User: The target is the ADF-H domain of zebrafish Twinfilin-2: LVLVVTEELREFLARARNGTGRLIQVLIRDEQLVLGAYREPRHSWDKDYDPVLLPLLDPLEPCYILYRLDSKNAQGYEWLFISWSPDQSPVRQKMLYAATRATVKKEFGGGHVKDEMFGTVEEDICLQGYLRHIT

The starting nanobody, numbered sequentially along its chain, is: EVQLVESGGGLVQAGGSLRLSCAASGFTVSDYNMYWYRQAPGKQRVVVASIKSDGRIQYSNSVKGRFTISRDNAKNTVYLQMNSLKPEDTAVYYCARLDLDDYRLSYHWGQGTQVTVSS

This is the structural model for those sequences.
Amino acid sequence: LVLVVTEELREFLARARNGTGRLIQVLIRDEQLVLGAYREPRHSWDKDYDPVLLPLLDPLEPCYILYRLDSKNAQGYEWLFISWSPDQSPVRQKMLYAATRATVKKEFGGGHVKDEMFGTVEEDICLQGYLRHIT
Amino acid sequence: EVQLVESGGGLVQAGGSLRLSCAASGFTVSDYNMYWYRQAPGKQRVVVASIKSDGRIQYSNSVKGRFTISRDNAKNTVYLQMNSLKPEDTAVYYCARLDLDDYRLSYHWGQGTQVTVSS
Repeated sequence: LVLVVTEELREFLARARNGTGRLIQVLIRDEQLVLGAYREPRHSWDKDYDPVLLPLLDPLEPCYILYRLDSKNAQGYEWLFISWSPDQSPVRQKMLYAATRATVKKEFGGGHVKDEMFGTVEEDICLQGYLRHIT
Repeated sequence: EVQLVESGGGLVQAGGSLRLSCAASGFTVSDYNMYWYRQAPGKQRVVVASIKSDGRIQYSNSVKGRFTISRDNAKNTVYLQMNSLKPEDTAVYYCARLDLDDYRLSYHWGQGTQVTVSS
């Protein structure tokens, strides 16, 4: 039930949570947590949001997204932890992502996570979806 | 300039098979994530299968084990082999290419091909 974090991912997350990257995608492949996409910022967090996040979403594959806001707390930059779980994806994958969410948050560091979101359709987790979530 | 043309639909009895083709022009299919969607009467269009640019393949739960997506790069064509067809597979089937225009997910769609499965 608890998936193993690869050394590559663990080391990357330790660096990235204190870095200036915009987005980290985390995937489950062969029952292991692995790094997916990584994206640098181009503009402010709100202008980057849809152009950087939405192209990474697939209607048949779940993923995790760690998205850096420009704001900070005592731990450094604040991040959103987004779980993408589209309805048509394989049940086994949906189960693995649901069961593994806490491990990813722990490995990244919960103190860096300002908020968590879950979505099955783009509208749940796009910029407008996030803005609705925080009102 | 980008075109997707589906063919191979028709009427088939339950338990039968059909092979759909999606001929692409204006782009190379292996450079894109390619999808089959279907739309049953009165319902929303839903994804059934994908073949990614890197070769990874996924199926929706409703068709897993019965449908097979493939592509022929020499013919620039994506296929959907549909076996063990059921009346609930009756739908218009669409081939789609994922476009990354601006900052939203969008798809370029074909015209669709009708599949009707009789009981």

Expert: All structures and binding effects here are model predictions, so experiments might show something different.

User: Were the binder to carry Q58->Y + Y103->R, how would it fare against the starting design?

Expert: Binder Q58 lies against target L60 and hydrogen-bonds to E61, while Y103 touches target P51. The mutant is predicted to be far worse. It has no reliable pose, so contacts cannot explain the loss.

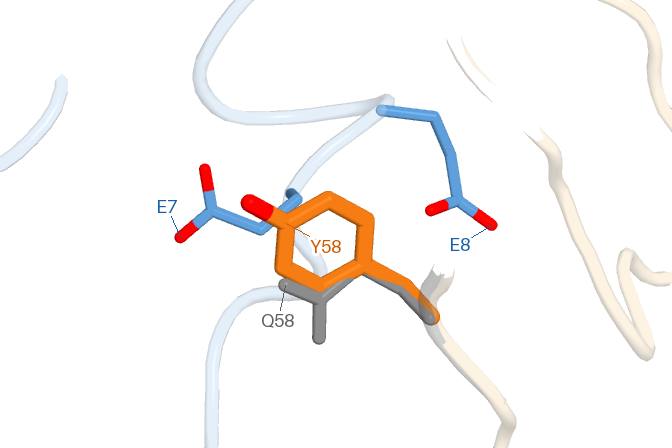
Q58->Y with the old binder overlaid on the new pose, showing the old side chain in gray, the new in orange and target E7 and E8 in blue. These views use one predicted model apiece and draw its polar contacts as dashes; some don't hold up in repeat predictions, and the text doesn't count them.

User: Is Y103->H + L105->Y a stronger or a weaker binder than the start?

Expert: Y103 rests on target P51, and L105 on target L54. Predicted binding is about equivalent, so the start is kept. H103 makes no lasting contact, while Y105 hydrogen-bonds to target E122 and the L54 backbone. The gain may offset the loss.

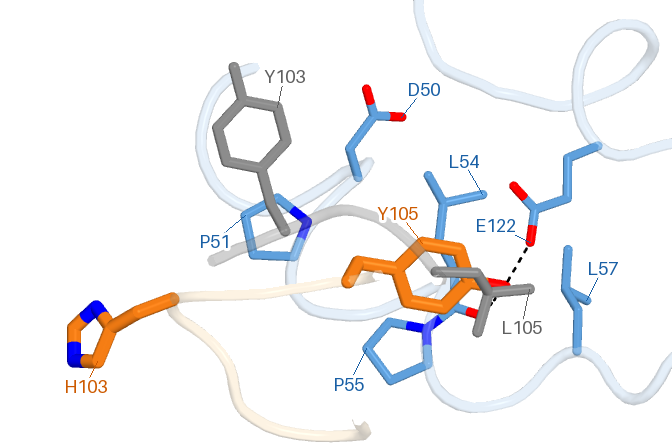
Y103->H + L105->Y with target P51, L54, P55 and E122.

User: Will the target be bound less tightly after Q58->N + L98->R?

Expert: Q58 meets target L60 and E61, while L98 in CDR3 has no steady partner. Binding is predicted to be tighter, making this the best design so far. N58 keeps the glutamine's contacts, and R98 hydrogen-bonds to the target backbone at L54, P55 and L57. Arginine's reach toward carbonyl oxygens plausibly helps, though neither substitution is tested alone.

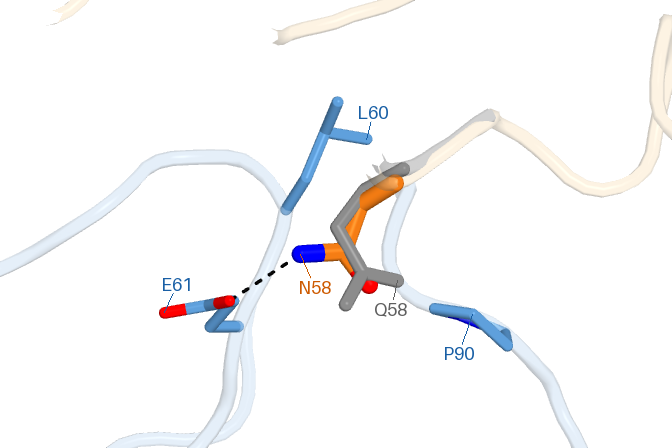
Q58->N with target L60, E61 and P90.

User: Is R56->Y + I57->T predicted to be the better binder?

Expert: In CDR2, R56 forms a salt bridge with target E61 but sits near the like-charged target R29, and I57 has no stable contact. The mutant is predicted better, and both substitutions carry forward. Y56 lies against target R29 and E61, binder D54 pairs with R29, and T57 stays unengaged. Relieving repulsion at position 56 may outweigh losing both the salt bridge and binder N58's hydrogen bond to E61.

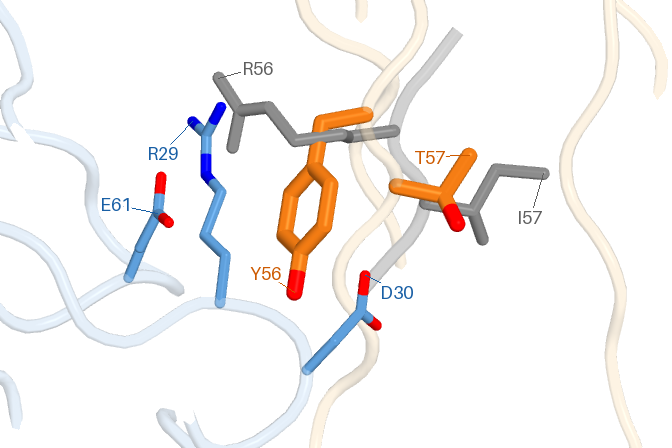
R56->Y + I57->T with target R29, D30 and E61.

User: How does Y56->L + L105->Y alter the interaction?

Expert: Y56 covers target R29 and E61, and L105 covers target L54 and P55. The modelled interaction is probably diminished, so neither is kept. L56 reaches only R29, and Y105 finds no steady partner here. Leucine may be a poor replacement for a ring that spans both charged side chains.

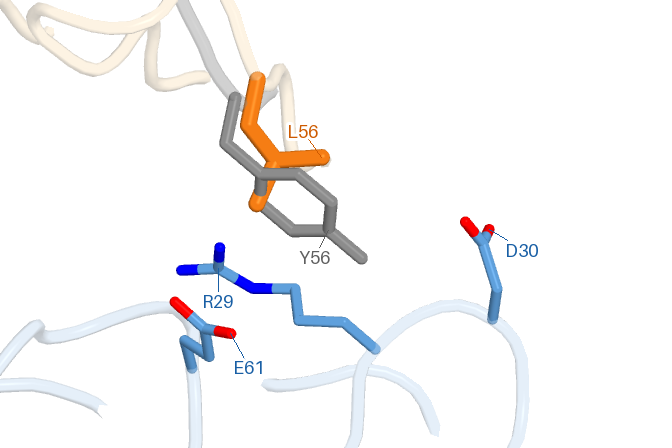
Y56->L with target R29, D30 and E61.

User: How would N58->V + L105->Y fare against the best design so far?

Expert: N58 touches target L60 and E61, and L105 touches target L54 and P55. The mutant is predicted to be on par and is not adopted. V58 keeps the same neighbours, while Y105 contacts target E122 and hydrogen-bonds to the L57 backbone. Tyrosine seems to trade one set of contacts for another.

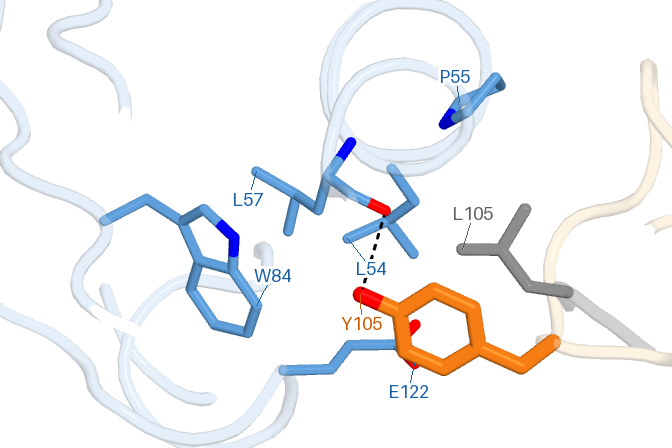
L105->Y with target L54, P55, L57 and E122.

User: Which better describes Y56->R + D102->Y, stronger or weaker?

Expert: Y56 sits against target R29 and E61, while D102 in CDR3 has no regular contact. The prediction is a weaker binder. Y102 reaches target P51 and R56 regains its bridge to E61, but binder D54 loses its pairing with R29. Renewed repulsion between the arginines is a likely cost.

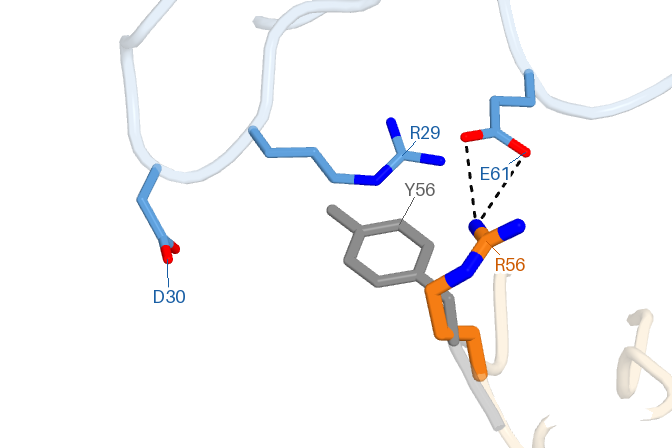
Y56->R with target R29, D30 and E61.

User: Will binding be less tight after Y56->R + R98->L?

Expert: Y56 contacts target R29 and E61, and R98 hydrogen-bonds to the backbone of target L57. Binding is predicted to be far less tight. No dependable pose emerges, but both substitutions undo parts of earlier gains. The drop exceeds that of the previous mutant, which also carries R56, suggesting that R98 matters.

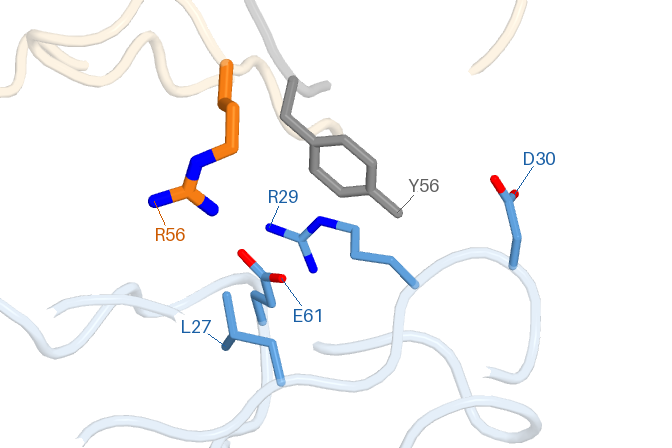
Y56->R with target L27, R29, D30 and E61.

User: Is D102->P + S106->T predicted to bind better?

Expert: Neither CDR3 residue engages the target consistently. The mutant is predicted better and becomes the best design so far. P102 nestles against target P51 and P55, while T106 makes no steady contact. Proline may suit this nonpolar helical patch and stiffen the loop, though its effect cannot be separated from that of T106.

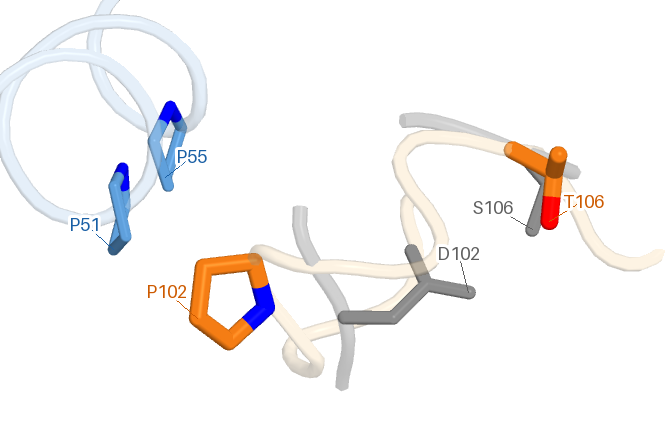
D102->P + S106->T with target P51 and P55.

User: What does D101->S + L105->V do to the interaction?

Expert: D101 has no fixed partner, and L105 lies on target L54 and P55. The computed interaction is essentially unaltered, and neither is kept. S101 is also unengaged, and V105 still touches L54, so a smaller side chain appears sufficient there.

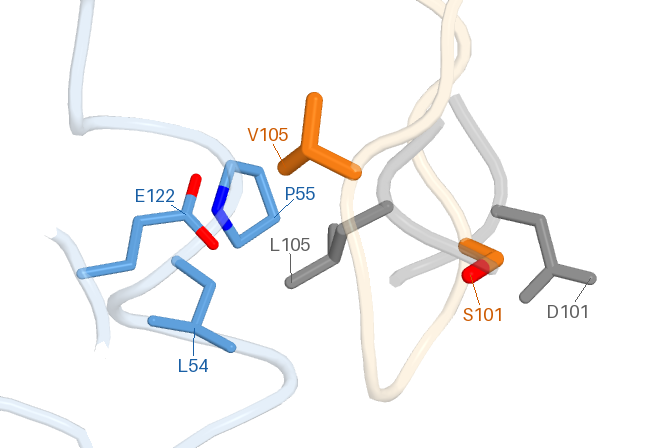
D101->S + L105->V with target L54, P55 and E122.

User: Were the binder to carry L105->V + Y107->W, how would it compare?

Expert: L105 meets target L54 and P55, while Y107 only grazes target P59. The prediction is probably worse. Neither new residue holds a contact, and binder Y35 loses its hydrogen bond to target D58. Since V105 is tolerated in the previous mutant, the bulky tryptophan may be shifting the binder.

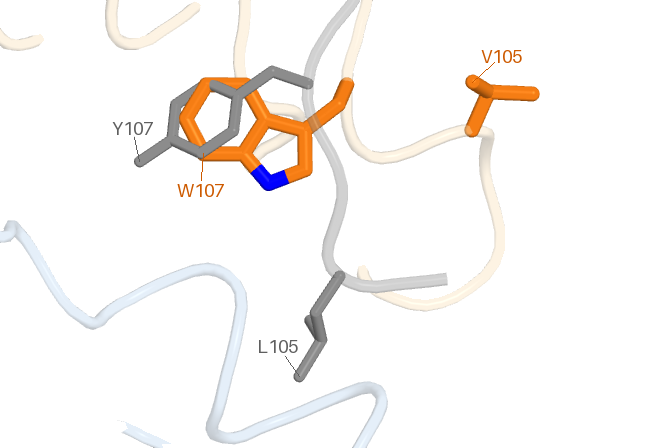
L105->V + Y107->W, with the old binder overlaid on the new pose.

User: Does N58->T + P102->E give a stronger binder or a weaker one?

Expert: N58 rests on target L60 and E61, and P102 on target P51 and P55. A weaker one is predicted. T58 touches target L60 and P90, E102 forms salt bridges with target R39 and R42, and binder R98 loses its bridge to target E122. The new charge pairs may draw CDR3 out of a better arrangement.

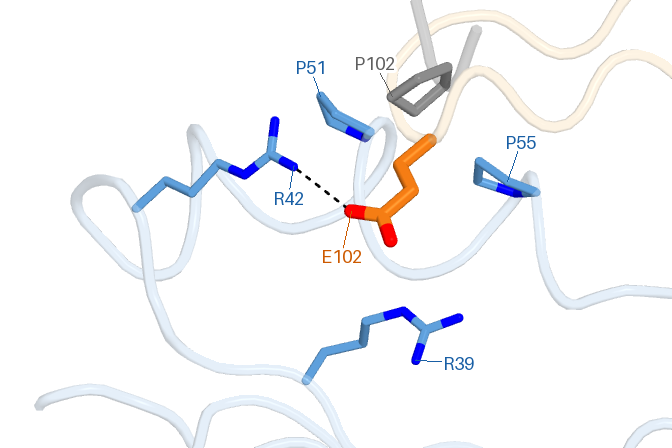
P102->E with target R39, R42, P51 and P55, the old binder overlaid on the new pose.

User: Will the target be held less tightly after D54->W + N58->R?

Expert: Binder D54 pairs with target R29, and N58 adjoins target L60 and E61. The expected hold is far looser. There is no trustworthy pose to interpret, but removing a salt bridge while crowding CDR2 with large side chains could be responsible.

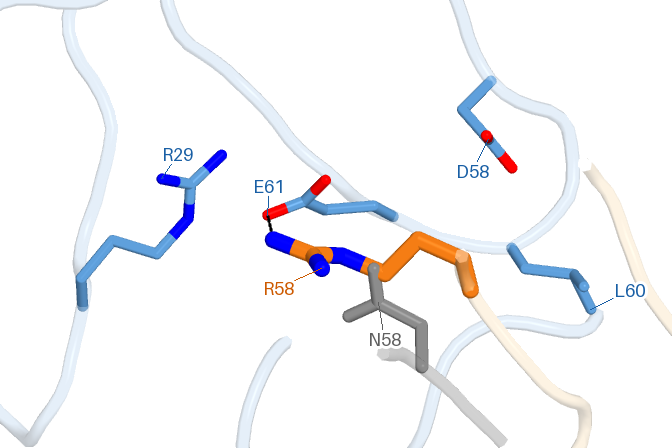
N58->R with target R29, D58, L60 and E61.

User: Is N58->G + P102->R predicted to be an improvement?

Expert: N58 contacts target L60 and E61, and P102 contacts target P51 and P55. The mutant is predicted comparable and is not carried forward. G58 only brushes L60, and R102 only brushes P55. The contacts do not explain why it holds up, but neither old residue seems indispensable.

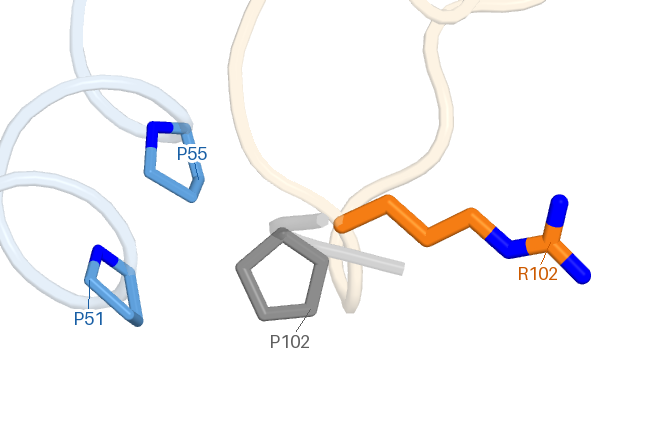
P102->R with target P51 and P55.

User: How does S50->Y + Y56->W change the interaction?

Expert: S50 in CDR2 lightly touches target D58 and L60, and Y56 lies against target R29 and E61. The predicted interaction is greatly diminished. The mutant has no well-defined pose, so the cause is uncertain, though there may be too little room for the added bulk.

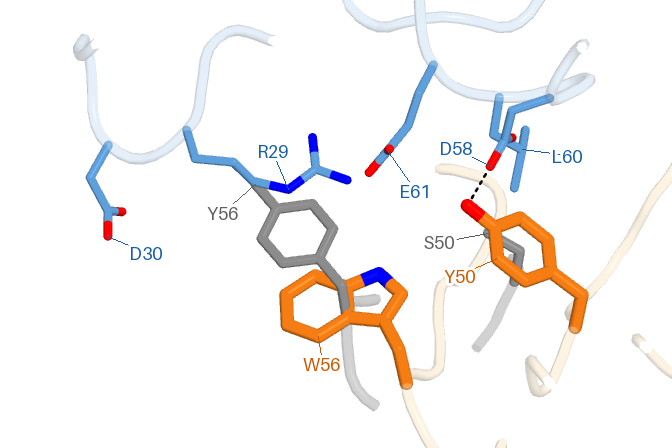
S50->Y + Y56->W with target R29, D58, L60 and E61.

User: Which design is best overall?

Expert: It carries R56->Y + I57->T + Q58->N + L98->R + D102->P + S106->T and is predicted to bind far better than the start: EVQLVESGGGLVQAGGSLRLSCAASGFTVSDYNMYWYRQAPGKQRVVVASIKSDGYTNYSNSVKGRFTISRDNAKNTVYLQMNSLKPEDTAVYYCARRDLDPYRLTYHWGQGTQVTVSS

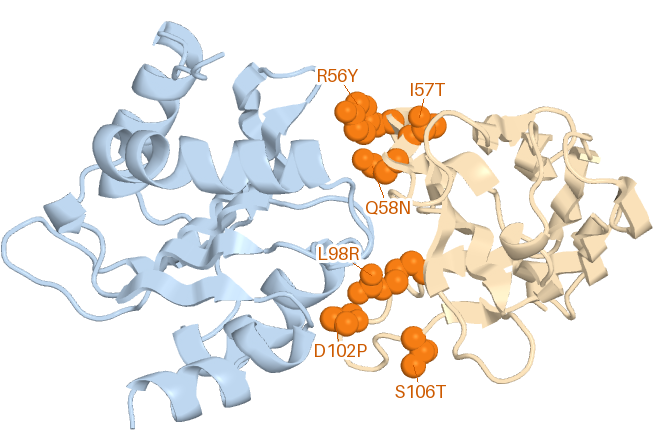
The final complex, with the target pale blue, the binder pale orange and the substituted side chains as orange spheres.

User: What does this target want from a binder?

Expert: The predictions favor a grip on the target's D58 to E61 loop, with a hydrogen bond from binder Y35, nonpolar contact from V47 and salt bridges from K52. Beside target R29, they favor an acidic residue at binder position 54 and tyrosine at 56. In CDR3, they favor arginine at 98 to reach the target backbone and E122, with P102, Y103 and L105 covering the target's nonpolar P51, L54 and P55. Binder positions 58, 102 and 105 tolerate some variety.

Because substitutions come in pairs, individual blame is tentative. Still, the predictions argue against arginine at 56, glutamate at 102, large side chains at 50, 54 or 58, tryptophan at 56, and probably leucine at 56 or tryptophan at 107.